Side-chain replacements in a minibinder against a CoA-binding domain-containing protein

The target is a CoA-binding domain-containing protein from Saccharomycetales, or possibly one domain of it: MKQNLKAFFSPKTLYFVCGKVYKDTSYANRIVHWFVQHKLPVIPITPSNGIVDLQLDSITKKETKLTHLDIFSSINDALTEVNEQNLIRNFDSISVCFVTRPIITLGILKELPSITSSFKLPINSCWFQPGSWNMDCIKYSEKVLQLGEEKTINDCVLVNGSANYCKSEYGELGLKKLKTQN

The starting design is a 92-residue minibinder: MKKKEFLEKVKKELDEIKEKFPNPKISKLIDNFYDTIKKDLLSDKLSLEKLGIYVSELILDLQENDDDALNKKALKFMDWIFDEFKEYEKEN

The site includes the target's Tyr27 and Arg30, a loop around Pro130, a hydrophobic patch at Leu158 and Val159, and the basic loop residues Lys20, Lys23 and Arg101. The binder meets it with helices 3 and 4 and the loop between them. Every structure and binding effect described here is computed, not measured. Each variant is made from and compared with the template, meaning the best design so far.

With Q63S, affinity for the target will probably stay put. In helix 3, the binder's Gln63 rests against target Ser26 and hydrogen-bonds to the backbone of Tyr27. Serine gives up both contacts and only grazes target Lys20, which suggests that the glutamine contributes little on balance. The starting design remains the template.

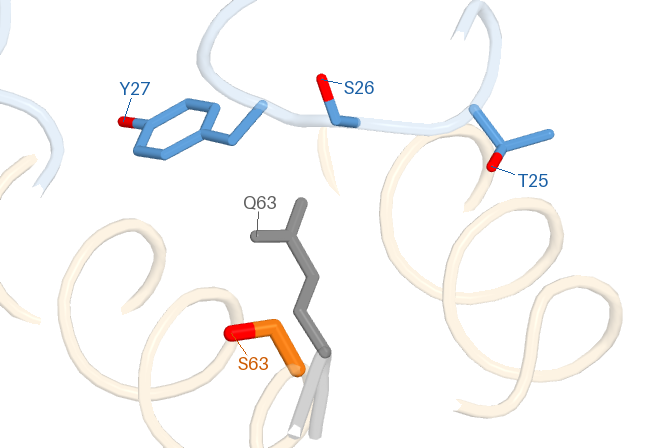
Q63S beside target Thr25, Ser26 and Tyr27, with the old side chain in gray, the new one in orange and target residues in blue. The close-ups each come from a single predicted structure, whose polar contacts are dashed; some don't hold up in repeat predictions, and the text doesn't count them.

F82M in the binder is expected to leave affinity intact. Phe82, in helix 4, lies against target Val159, and methionine keeps that contact. A flexible hydrophobic chain apparently serves as well as an aromatic ring, and the template is unchanged.

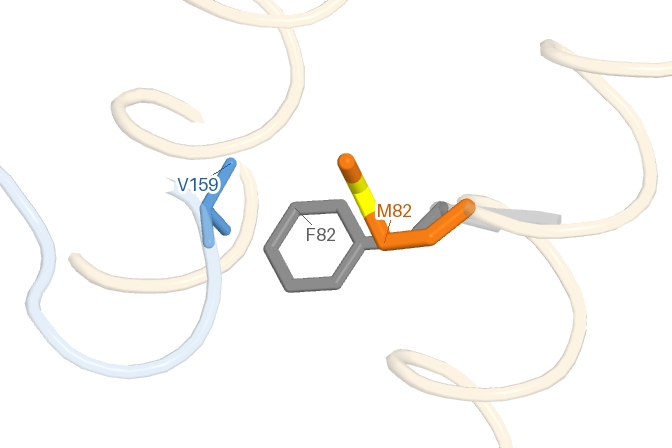
F82M beside target Val159.

Against the target, the K45E variant is predicted to perform on par with the template. Neither residue at this binder loop position makes a lasting contact with the target, which probably explains why reversing the charge matters so little. Lysine is retained.

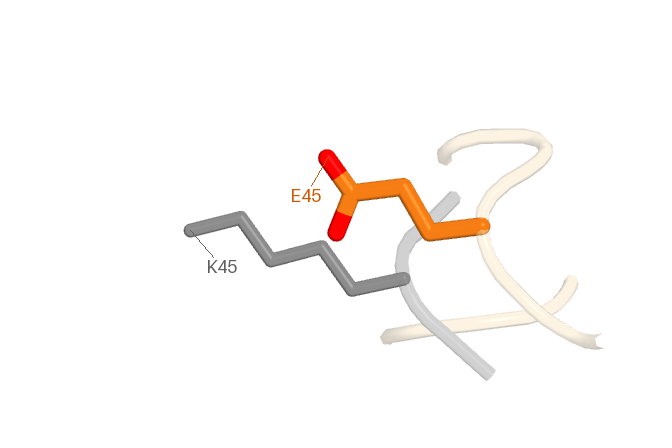
K45E, with no target residue near enough to be drawn.

With M78L, affinity will probably hold steady. Met78, in binder helix 4, touches both Tyr27 and Leu158 of the target, whereas the shorter, branched leucine reaches only Leu158. Contact with the tyrosine seems dispensable from this position, although the template keeps methionine.

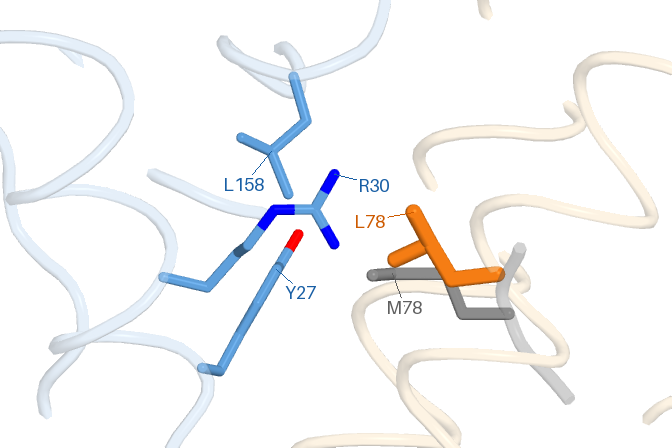
M78L among target Tyr27, Arg30 and Leu158.

Q63H+E64D is expected to leave affinity much as it is. The binder's His63 preserves the glutamine's contacts and adds packing against target Tyr27, while its Asp64 maintains the glutamate's salt bridge to target Arg101. Both replacements largely reproduce the existing chemistry, and neither is carried forward.

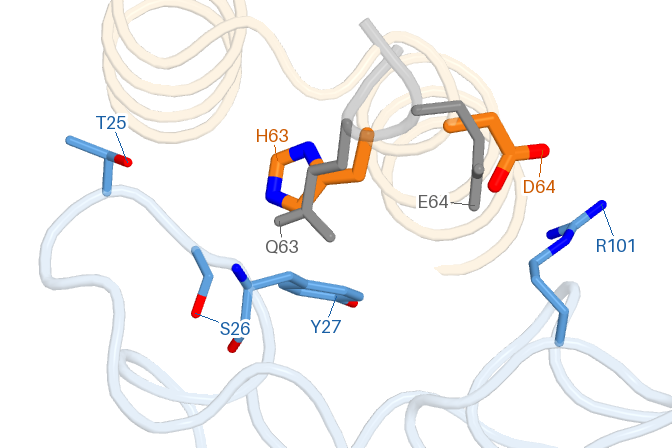
Q63H+E64D with target Thr25, Ser26, Tyr27 and Arg101.

The S56F variant is predicted to perform worse than the template and is set aside. Ser56, in binder helix 3, fits against target Tyr27 and Pro130 and hydrogen-bonds to the tyrosine. The variant cannot be placed reliably on the target, so its contacts are unknown. A phenyl ring removes the hydroxyl and is plausibly too large for the space.

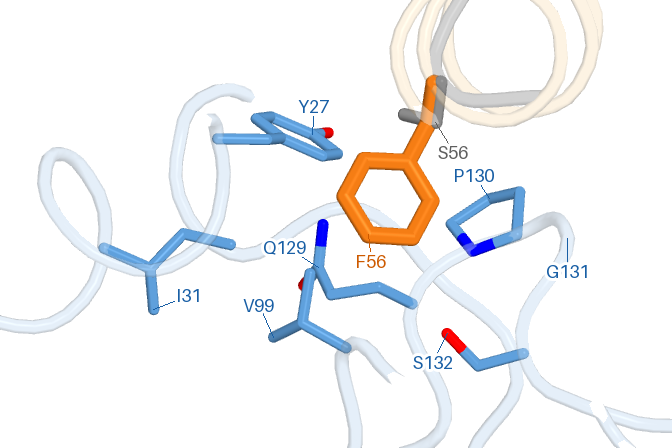
S56F laid onto the template's pose, with target Tyr27, Ile31, Val99 and Gln129 through Ser132.

With D79E, affinity will probably be unchanged. Asp79, in binder helix 4, forms a salt bridge with target Arg30, as does the longer glutamate. The pairing seems to tolerate either reach, and aspartate stays.

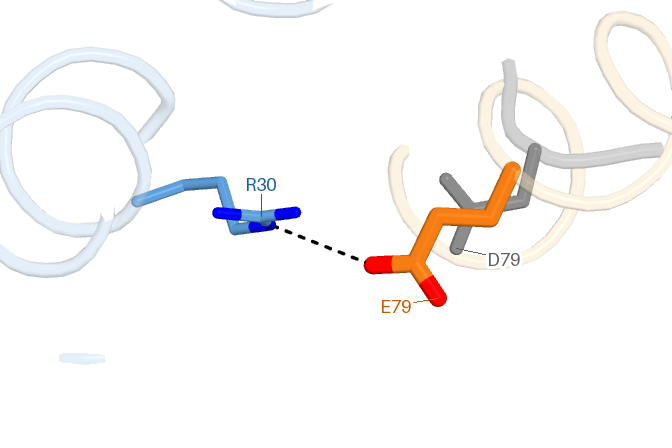
D79E beside target Arg30.

Q63D in the binder is expected to raise affinity. The glutamine's contacts with target Ser26 and Tyr27 give way to a hydrogen bond from the aspartate's backbone to target Lys20. Elsewhere, binder Leu60 trades target Tyr27 for Ser132, and binder Met78 gains contact with target Arg30. Since neither the serine nor the histidine variant offers a gain, a reasonable inference is that negative charge suits this lysine-bearing edge of the site, even without a direct salt bridge. This variant becomes the template.

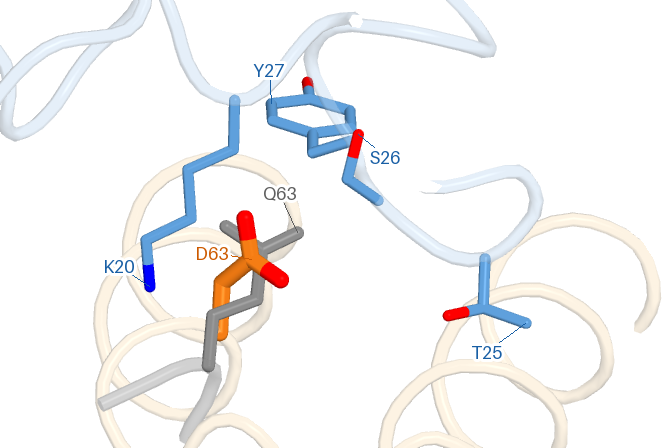
Q63D with target Lys20, Thr25, Ser26 and Tyr27.

Against the target, the I59L+K76Q variant is predicted to perform far better than the template. In binder helix 3, Leu59 lies against target Tyr27 as isoleucine does, while position 76 in helix 4 has no persistent target contact before or after. Target Thr25 gains packing from binder Lys72 and Leu75 but loses its hydrogen bond to binder Asp68. These shifts do not readily explain so large a gain. Leucine may fit the ring better, or removing a lysine may favor approach to a basic surface, but the two effects cannot be separated. Both replacements enter the template.

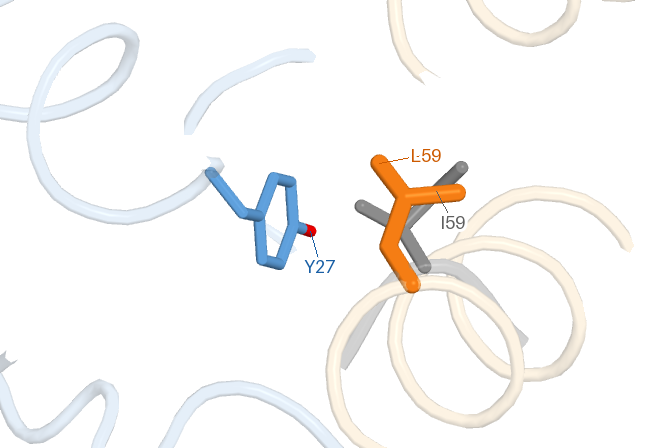
I59L beside target Tyr27.

With L75N, affinity will probably fall sharply. Leu75, in binder helix 4, covers target Thr25 and Tyr27. Asparagine instead hydrogen-bonds to the target's Thr25 backbone and Arg30, and binder Ser56 loses a hydrogen bond to the backbone of target Pro130. The new polar contacts presumably fail to repay the lost hydrophobic packing and the cost of taking an amide out of water. Leucine is kept.

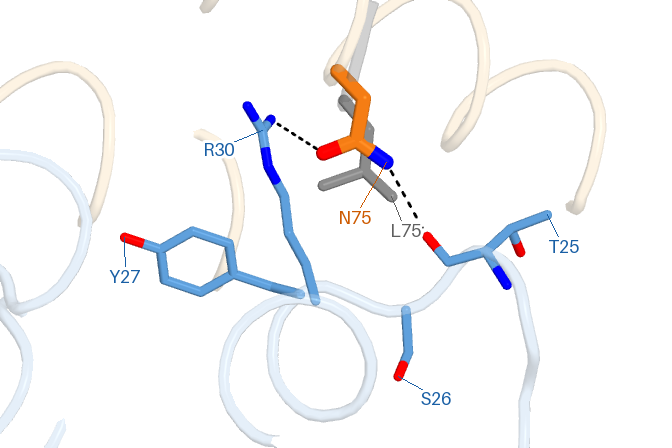
L75N among target Thr25, Ser26, Tyr27 and Arg30.

S56I is expected to lower affinity greatly. Isoleucine touches target Tyr27, Pro130 and Cys156, but cannot make the serine's hydrogen bonds to Tyr27 and the Pro130 backbone. Binder Leu59 also parts from target Tyr27, and binder Leu60 from target Val99 and Ser132. Together with S56F, this suggests that the position needs a small side chain, a hydroxyl, or both. The template retains serine.

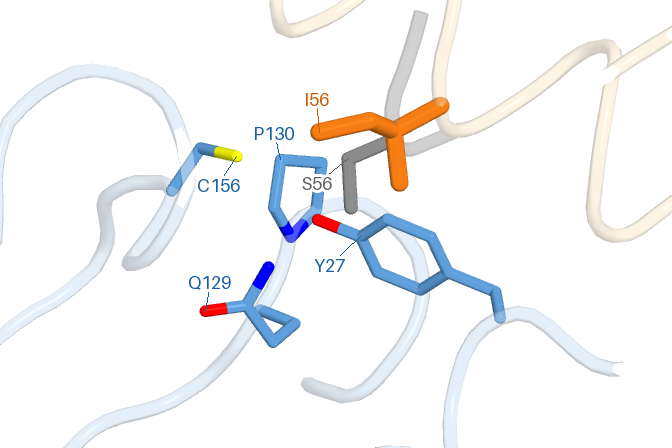
S56I with target Tyr27, Gln129, Pro130 and Cys156.

The E49L+L60P variant is predicted to perform far worse than the template and is dropped. Both positions lie in binder helix 3, where Glu49 only brushes target Asn160 but Leu60 nestles among target Tyr27, Val99, Gly131 and Ser132. No dependable bound arrangement emerges for the variant. Proline lacks the backbone amide hydrogen that a helix uses, so distortion is a plausible cause, though neither replacement is tested alone.

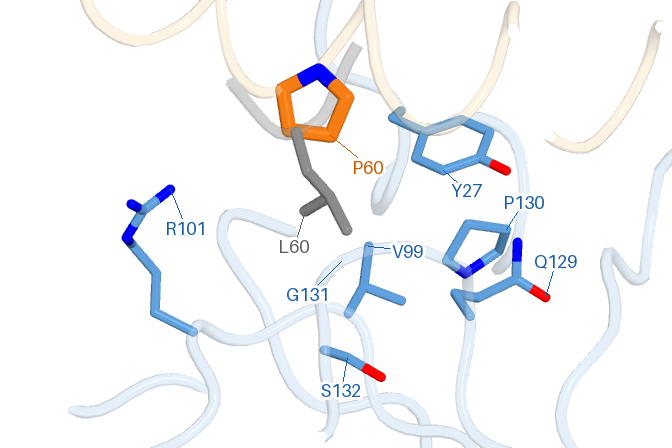
L60P with target Tyr27, Val99, Arg101 and Gln129 through Ser132.

With N71S, affinity will probably increase. Both asparagine and serine at this position in binder helix 4 lean on target Thr25, and the differences appear nearby. Binder Asp63 gains packing against target Ser26 and a hydrogen bond to the Tyr27 backbone, and binder Glu64 forms a salt bridge with target Lys20. The smaller side chain may let this end of the helix pair settle closer. Ser71 joins the template.

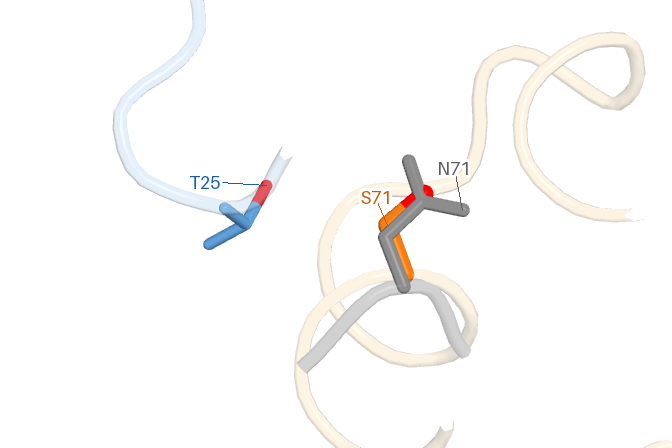
N71S beside target Thr25.

L60Y+L75T in the binder is expected to weaken binding severely. In the template, Leu60 contacts target Val99, Gly131 and Ser132, and Leu75 spans target Thr25, Ser26 and Tyr27. The variant's placement is too uncertain to show new contacts. Tyrosine may crowd the target loop and threonine may cover too little surface, but the loss cannot be assigned to either alone. Both leucines stay.

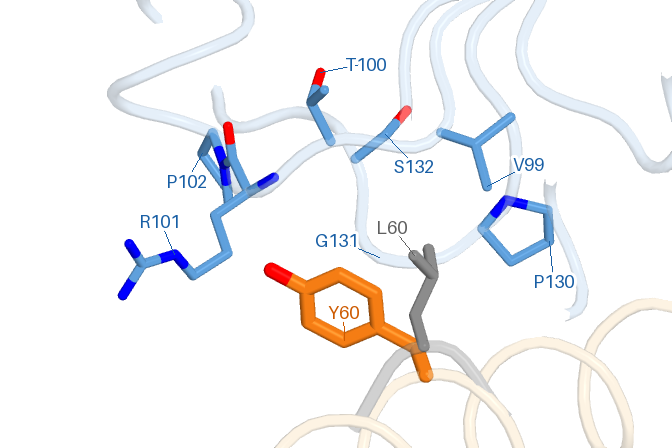
L60Y with target Val99 through Pro102 and Pro130 through Ser132.

Against the target, the E49L+F82H variant is predicted to fare much worse than the template and is not adopted. Binder position 49 remains at the fringe, skimming target Val159 and Asn160 and now also Asp155. The binder's His82 loses the phenylalanine's contact with target Val159. Because methionine is tolerated there, a need for hydrophobic packing would fit, but E49L occurs in two poorly performing variants and may share responsibility.

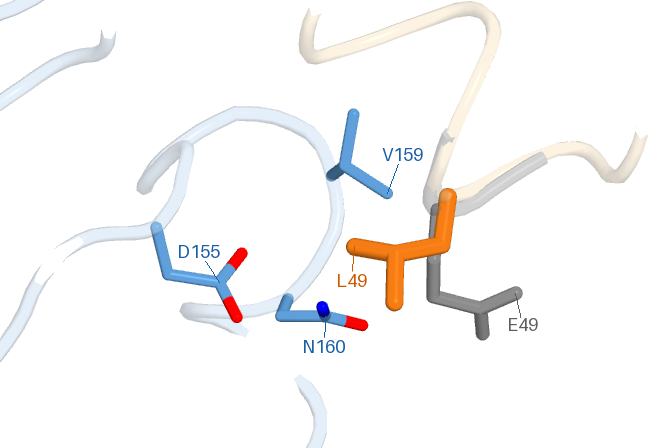
E49L near target Asp155, Val159 and Asn160.

The best design overall carries I59L+Q63D+N71S+K76Q, has a confidently modelled interface and is predicted to bind far better than the starting design: MKKKEFLEKVKKELDEIKEKFPNPKISKLIDNFYDTIKKDLLSDKLSLEKLGIYVSELLLDLDENDDDALSKKALQFMDWIFDEFKEYEKEN

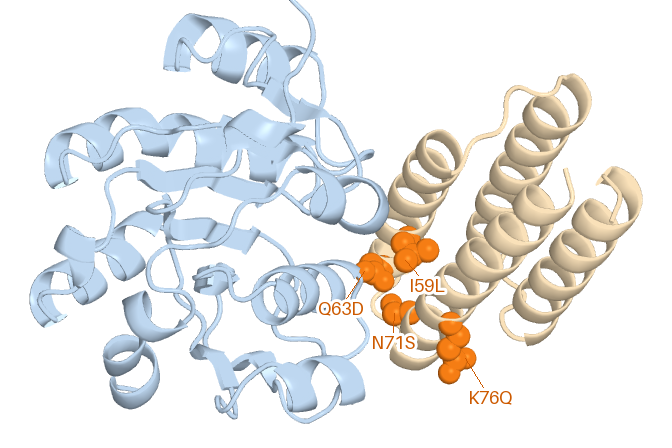
The final complex, with the target in pale blue, the binder in pale orange and side chains that differ from the start as orange spheres.

For this target, the predictions favor a small hydrogen-bonding residue surrounded by hydrophobic packing. Binder Ser56 links target Tyr27 and Pro130, leucines at binder positions 59 and 75 lie against that tyrosine, and the leucine at 60 meets target Val99, Gly131 and Ser132. Binder positions 78 and 82 cover target Leu158 and Val159 with more latitude, accepting methionine or leucine at 78 and phenylalanine or methionine at 82.

Around this center, the favored design sets acidic residues at 61, 63, 64, 66, 68 and 79 toward the target's lysines and arginines, with aspartate at 63 and a small serine at 71 each bringing a predicted gain. Its Leu59 and Gln76 are supported only as a pair. The predictions argue against bulky hydrophobic residues at 56 and a polar replacement at 75 and, less certainly because they come in pairs, against proline or tyrosine at 60, histidine at 82 and leucine at 49.